User: The target is a putative 3-hydroxybutyryl-CoA dehydrogenase from the Terrabacteria group: MKIKNVTVAGGGVLGAQIAYVTAFHGFNVTIWGRSEGSIERIKPRIENLHNIFSKELMACPSYIGAENPNYPRSFFKDKNEITNEKIEELKNVNEKIFKEIKYTTDLNEAFSDADLVIEAIAEIVDEKKAFYEKISSYLKEDAIIATNSSTFLPSTFREYTGRQDKFLSLHFANSIWRQNLAEVMKHDKTSDEAFECVIDFSKNIGMYPAVIKKEQAGYILNSLLVPFINAGLNLYGNDVAEPKDIDMDWKIGTSSPRGPFEIIDIVGITTVINISKTNPQANDPNSPIAKAIKKLEERAAKGLKGIETGKGFYKYK

The starting minibinder is: MLKFFAAAISKLSEALEAIDELRRNADSDDDDLLDAIDEARDAAEDAQFAIEEMMYDYRANGGGIEF

In silico complex, binder last:
Amino acid sequence: MKIKNVTVAGGGVLGAQIAYVTAFHGFNVTIWGRSEGSIERIKPRIENLHNIFSKELMACPSYIGAENPNYPRSFFKDKNEITNEKIEELKNVNEKIFKEIKYTTDLNEAFSDADLVIEAIAEIVDEKKAFYEKISSYLKEDAIIATNSSTFLPSTFREYTGRQDKFLSLHFANSIWRQNLAEVMKHDKTSDEAFECVIDFSKNIGMYPAVIKKEQAGYILNSLLVPFINAGLNLYGNDVAEPKDIDMDWKIGTSSPRGPFEIIDIVGITTVINISKTNPQANDPNSPIAKAIKKLEERAAKGLKGIETGKGFYKYK
Amino acid sequence: MLKFFAAAISKLSEALEAIDELRRNADSDDDDLLDAIDEARDAAEDAQFAIEEMMYDYRANGGGIEF
Repeated sequence: MKIKNVTVAGGGVLGAQIAYVTAFHGFNVTIWGRSEGSIERIKPRIENLHNIFSKELMACPSYIGAENPNYPRSFFKDKNEITNEKIEELKNVNEKIFKEIKYTTDLNEAFSDADLVIEAIAEIVDEKKAFYEKISSYLKEDAIIATNSSTFLPSTFREYTGRQDKFLSLHFANSIWRQNLAEVMKHDKTSDEAFECVIDFSKNIGMYPAVIKKEQAGYILNSLLVPFINAGLNLYGNDVAEPKDIDMDWKIGTSSPRGPFEIIDIVGITTVINISKTNPQANDPNSPIAKAIKKLEERAAKGLKGIETGKGFYKYK
Repeated sequence: MLKFFAAAISKLSEALEAIDELRRNADSDDDDLLDAIDEARDAAEDAQFAIEEMMYDYRANGGGIEF
């Protein structure tokens, strides 16, 4: 399997980023939209990404020989590749690809030559199912479909694709040229060949491919983050320690930059309450998580919601 | 500044959730309605991304918290 022609289905903010980063790394990219109106809205997003990449590249000389780790990770293999020559090469690429990305609403134009389809349409089960059924007859036999769904497992959709062995998840973060994480997750009928092909594709567009060998709700990142926050909430809800000491214990003990309550302030207390209420133990009023939710609700009622209110567990300017 | 960026992003997230609910409940055969909802969603998402980029630029110049 060899990927040259990539179709991104859906041109929302993330779909546009996926398309732009893919084109930036030398692939032939087509963006499919459901209507001419969606195409007209996608084009300004691509223009904006061109401008953002131009600004990023203008700032890149400051990273040459520097210890600053915050360079756009998808642009360079490592810090040693950050040179004036490479930066100028990438500036020329940025000007070229802006003009070469294709847009269409036509199914045959979008899908007949695609080697890989990255699906980033609305997060609605029935729409995704109908989409896979609709495009199936247009695709080449060896074409791969990867879903960027954040909430659904690929096994939910695989029987509608017409190619279960060439179907999997490829999940991106936000601002993917900076946060260059790609979570590549197979289902139990995904072929090893398709799986390796998408892992290699992810590397070739400057992503770190986090390889997920078995379906997991929440991928890797959320499967770590949600229980970590819950562990902090359980200590708090059971009056074991105050949030300040819980965060400092973790930060000092592990050399980590943030503890769970600092993360709650970033995410926002209302969002954390809503997530915590999905925990089955939240229905038991004597459980630590139910007690923690009550404490969080009391803080929210006082306007202590986190960074967004300037005050949460901590104060922010 | 950081709290104002975070507040704006939070409000736009709430709006996006409400628009998504509207989208799920819209008649799947009413193309004009679906197109109008998609246009509204696109505007809100574009606004949120713009504010996220402003917040990134603010932090890159020494303001705010790391994430």

Where does it sit?

Reply: Its first helix meets target Ile307 and Glu308. Its second sets acidic side chains against target Arg34, Arg41, Arg45, Lys55 and Arg178. All structures and binding effects here are computed, not measured. Each variant is compared with the template, the best design so far.

User: What about glutamine in place of Lys3, leucine in place of Phe49 and phenylalanine in place of Tyr56?

Reply: Predicted binding is greatly reduced, with no reliable placement. In the template, Lys3 meets target Gly310, Tyr56 meets target Arg178, and Phe49 lies against target Val13, Ile52 and Trp177, a hydrophobic patch that leucine may underfill.

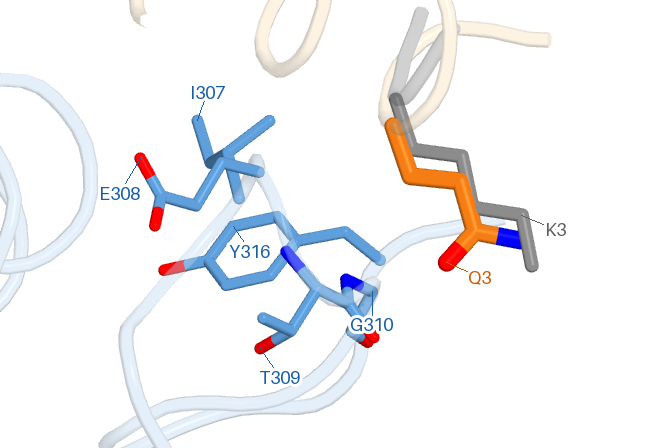
Glutamine (orange) in place of Lys3 (gray), near target Ile307 and Gly310 (blue). Throughout, dashed lines are the polar contacts of just the one model drawn; the text follows the consensus of the predictions, so the two can differ.

User: And methionine in place of both Ala7 and Phe49, with aspartate in place of Phe67?

Reply: This is a far poorer predicted binder, and its position is uncertain. Ala7 originally touches target Glu308, and Phe67 target Ile266. Removing two aromatic rings may cost hydrophobic contact.

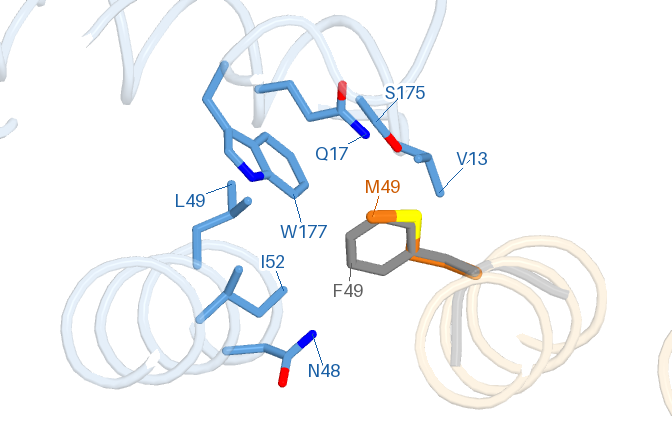
Methionine in place of Phe49, near target Val13, Ile52 and Trp177.

User: Serine in place of Asp35 and asparagine in place of Ile65?

Reply: Predicted binding is essentially unchanged, so the template stays. Asp35's salt bridge to target Arg34 and Ile65's contact with target Tyr316 both disappear, suggesting neither is essential.

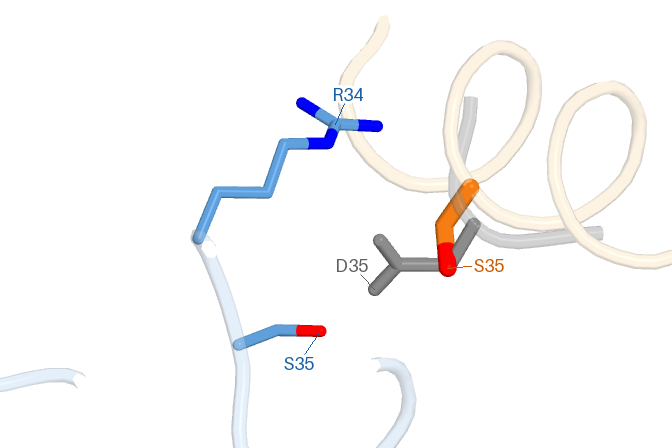
Serine in place of Asp35, beside target Arg34 and Ser35.

User: Serine in place of Met1, phenylalanine in place of Arg23 and arginine in place of Asp35?

Reply: These sharply reduce predicted binding, leaving no dependable structure. Met1 is peripheral, but Arg23 and Asp35 originally pair with target Glu127 and Arg34, respectively. The new arginine may repel the latter.

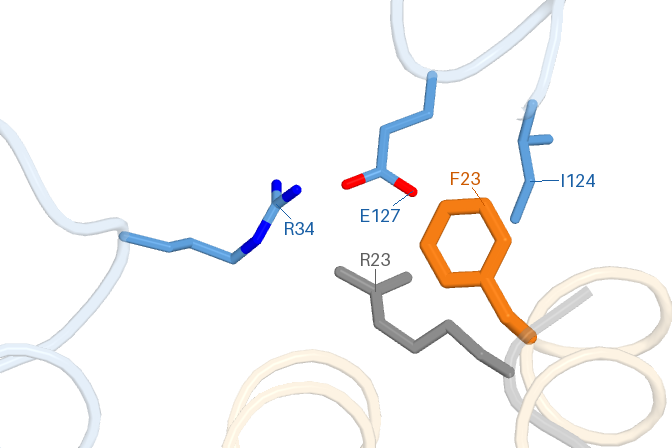
Phenylalanine in place of Arg23, near target Arg34, Ile124 and Glu127.

User: Glutamate in place of Met1, with tyrosine in place of both Leu2 and Asp46?

Reply: The variant is a much poorer predicted binder. Positions 1 and 2 keep their contacts, while Tyr46 touches target Arg45 and hydrogen-bonds to target Asn48. That may not repay losing Asp46's salt bridge to Arg45, though the mutation isn't isolated.

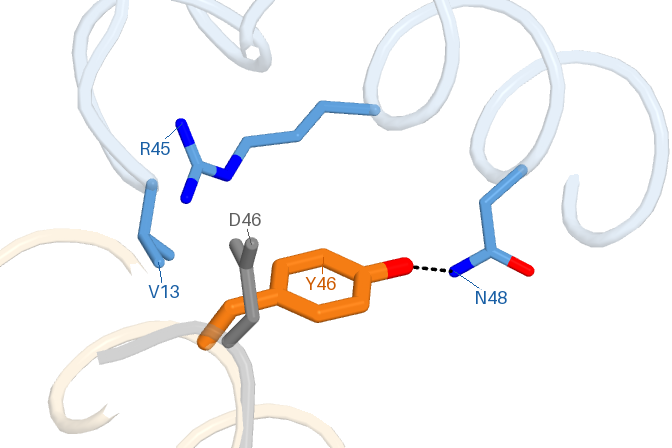
Tyrosine in place of Asp46, near target Arg45 and Asn48.

User: How about lysine in place of Leu2, aspartate in place of Ser10 and arginine in place of Glu66?

Reply: Predicted binding is greatly reduced, and no clear arrangement emerges. In the template, Leu2 touches target Ile307, Ser10 hydrogen-bonds to target Glu308, and Glu66 has a backbone hydrogen bond with target Arg258. Each new charge could be unwelcome beside a hydrophobic or like-charged neighbor.

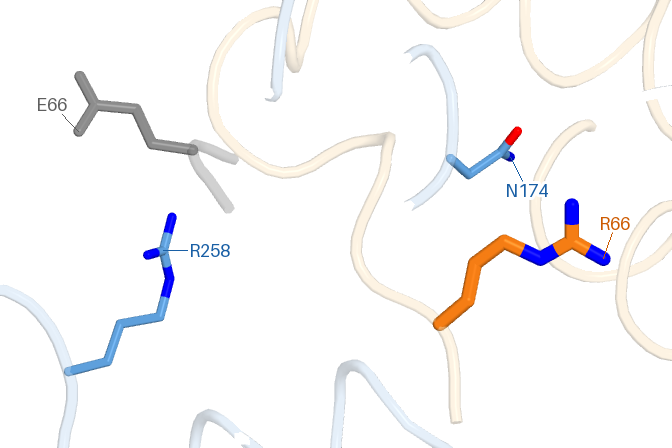
Arginine in place of Glu66, overlaid on the template's pose near target Arg258.

User: Leucine in place of Lys3, asparagine in place of Ser10 and tryptophan in place of Glu39?

Reply: The result is a far poorer predicted binder. Leu3 shifts from target Gly310 to Ile307, Tyr316 and Lys317, and Trp39 retains contact with target Arg41. Position 10 loses its hydrogen bond to target Glu308, and binder Leu2, Ala6 and Ile65 lose contacts, suggesting a disturbed fit.

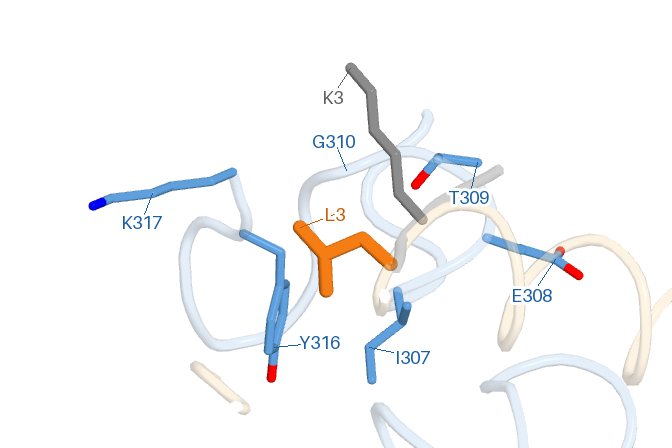
Leucine in place of Lys3, near target Ile307, Tyr316 and Lys317.

User: Tyrosine in place of Glu45, glutamine in place of Tyr56 and valine in place of Phe67?

Reply: Predicted binding is severely reduced, and the binder cannot be placed reliably. Losing Glu45's hydrogen bond to the backbone of target Val13 may matter, as may removing the rings against target Arg178 and Ile266.

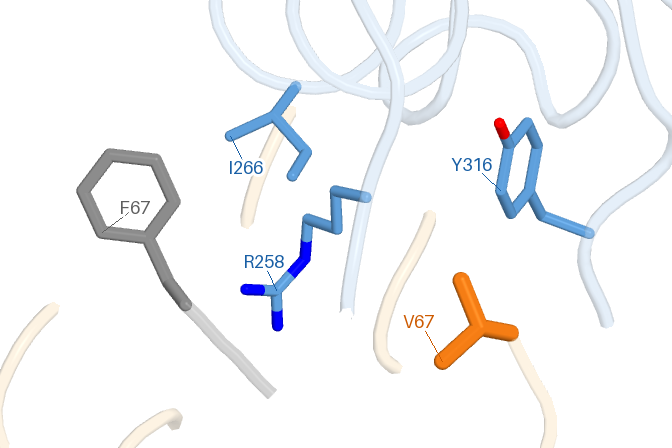
Valine in place of Phe67, overlaid on the template's pose near target Ile266.

User: Methionine in place of Glu53 and glutamate in place of Tyr56?

Reply: Predicted binding is reduced. Position 53 trades target Ile52 and a salt bridge with target Arg178 for contact with target Trp177. Position 56 also lets go of Arg178, so engaging that arginine appears useful.

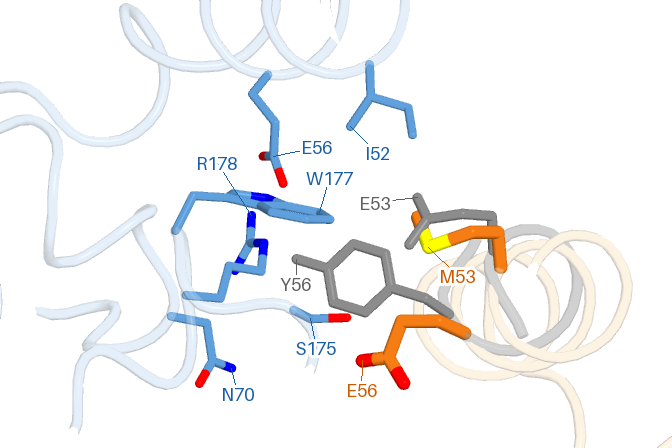
Methionine in place of Glu53 and glutamate in place of Tyr56, near target Trp177 and Arg178.

User: Tyrosine in place of both Ala6 and Asp38?

Reply: Predicted binding is improved, and this becomes the template. Tyr6 keeps target Ile307 and Glu308 and also reaches Ile266. Tyr38 gives up a salt bridge to target Arg34, but lies against it and target Ala122 while hydrogen-bonding to target Glu127. Both rings plausibly fill spare room, though their shares are unknown.

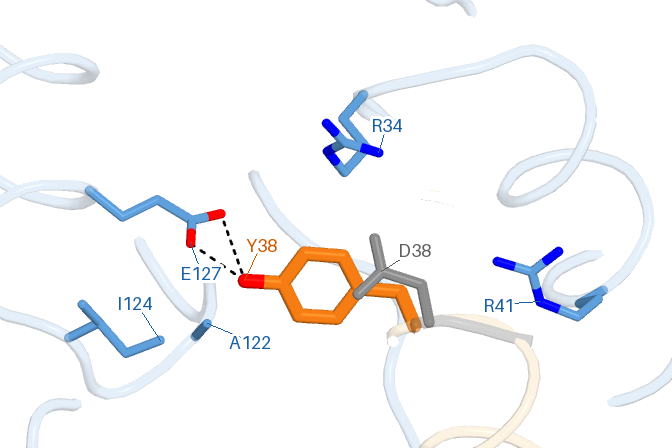
Tyrosine in place of Asp38, near target Arg34, Ala122 and Glu127.

User: Asparagine in place of Lys3, leucine in place of Tyr6 and glutamine in place of Glu39?

Reply: That makes a poorer predicted binder. Position 3 loses target Ile307 and position 6 loses target Ile266, perhaps through shorter reach. Gln39 still touches target Arg41 but lacks a complementary charge.

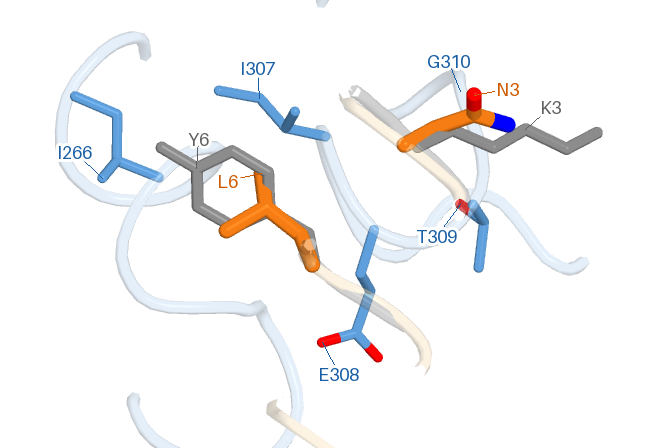
Asparagine in place of Lys3 and leucine in place of Tyr6, near target Ile266 and Ile307.

User: Lysine in place of Arg23, histidine in place of Asp35 and proline in place of Glu45?

Reply: Predicted binding is greatly reduced, with no trustworthy geometry. Proline may distort the second helix where it meets target Val13, and the other mutations put salt bridges to target Glu127 and Arg34 at risk.

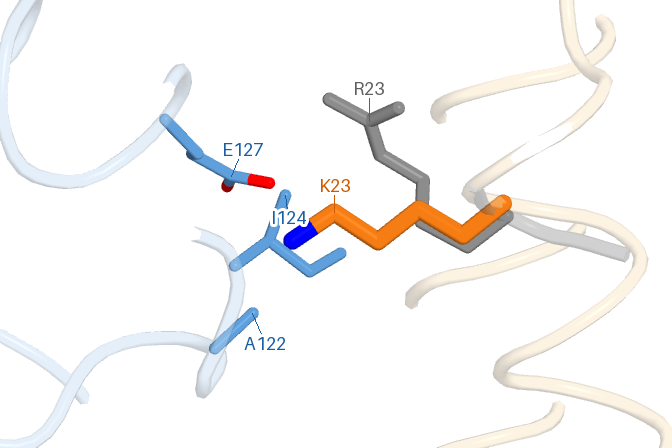
Lysine in place of Arg23, overlaid on the template's pose near target Ile124 and Glu127.

User: Tyrosine in place of Arg23, serine in place of Asp35 and methionine in place of Asp42?

Reply: It is a much poorer predicted binder, with its placement unresolved. The same serine is tolerated in an earlier variant, so suspicion falls on losing Arg23's salt bridge to target Glu127, or Asp42's to target Arg41 and Arg45.

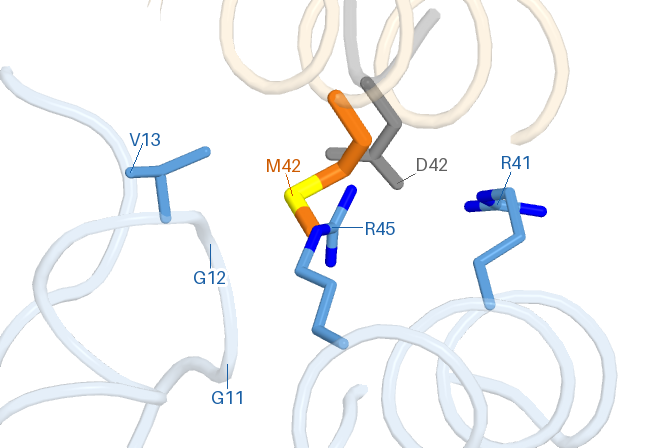
Methionine in place of Asp42, overlaid on the template's pose near target Arg41 and Arg45.

User: Arginine in place of Lys3, valine in place of Leu34 and glutamate in place of Asp35?

Reply: This better predicted binder becomes the template. Arg3 keeps target Ile307 and Gly310, and Val34, like leucine, only grazes target Arg34. Glu35 retains the salt bridge to Arg34, adds one to target Arg41 and hydrogen-bonds to target Ser35. Its extra length may help, though the three mutations aren't separated.

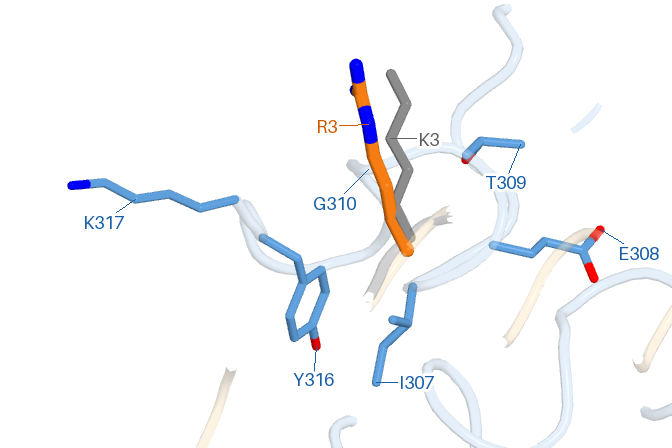
Arginine in place of Lys3, near target Ile307 and Gly310.

User: Isoleucine in place of Leu2 and serine in place of Ala7?

Reply: Predicted binding is about unchanged, and neither mutation is kept. Position 2 still only brushes the target, and Ser7 meets target Glu308 as alanine does.

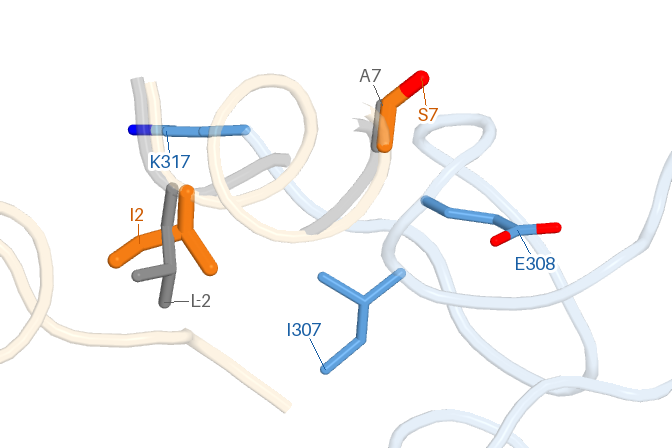
Isoleucine in place of Leu2 and serine in place of Ala7, near target Ile307 and Glu308.

User: Which design is best overall?

Reply: The one carrying Arg3, Tyr6, Val34, Glu35 and Tyr38, a better predicted binder than the start, with a confidently modelled interface: MLRFFYAAISKLSEALEAIDELRRNADSDDDDLVEAIYEARDAAEDAQFAIEEMMYDYRANGGGIEF

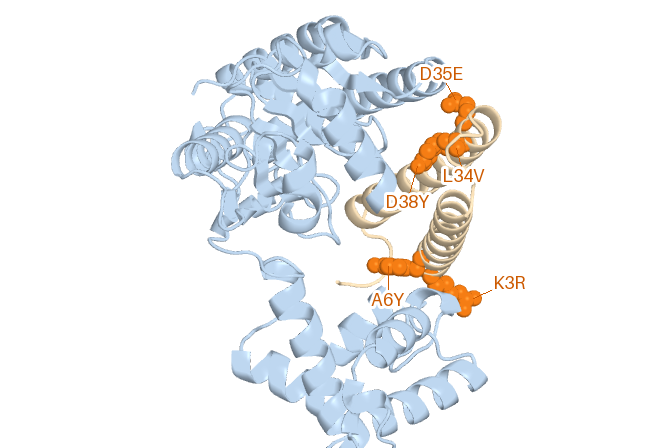
The final complex, with the target pale blue, the binder pale orange and mutated side chains as orange spheres.

User: What does this target want from a binder?

Reply: The predictions favor acidic side chains at binder positions 35, 42, 46 and 53, facing the target's arginines, and Arg23 opposite target Glu127. They favor aromatic rings at 6, 38, 49 and 56, a long basic residue at 3, and hydrogen bonds from Ser10 and Glu45.

They disfavor shrinking those rings, removing salt bridges to target Arg45 or Arg178, introducing like charges opposite each other, and putting proline in the second helix. Because the mutations come in groups, each single-position preference remains an inference.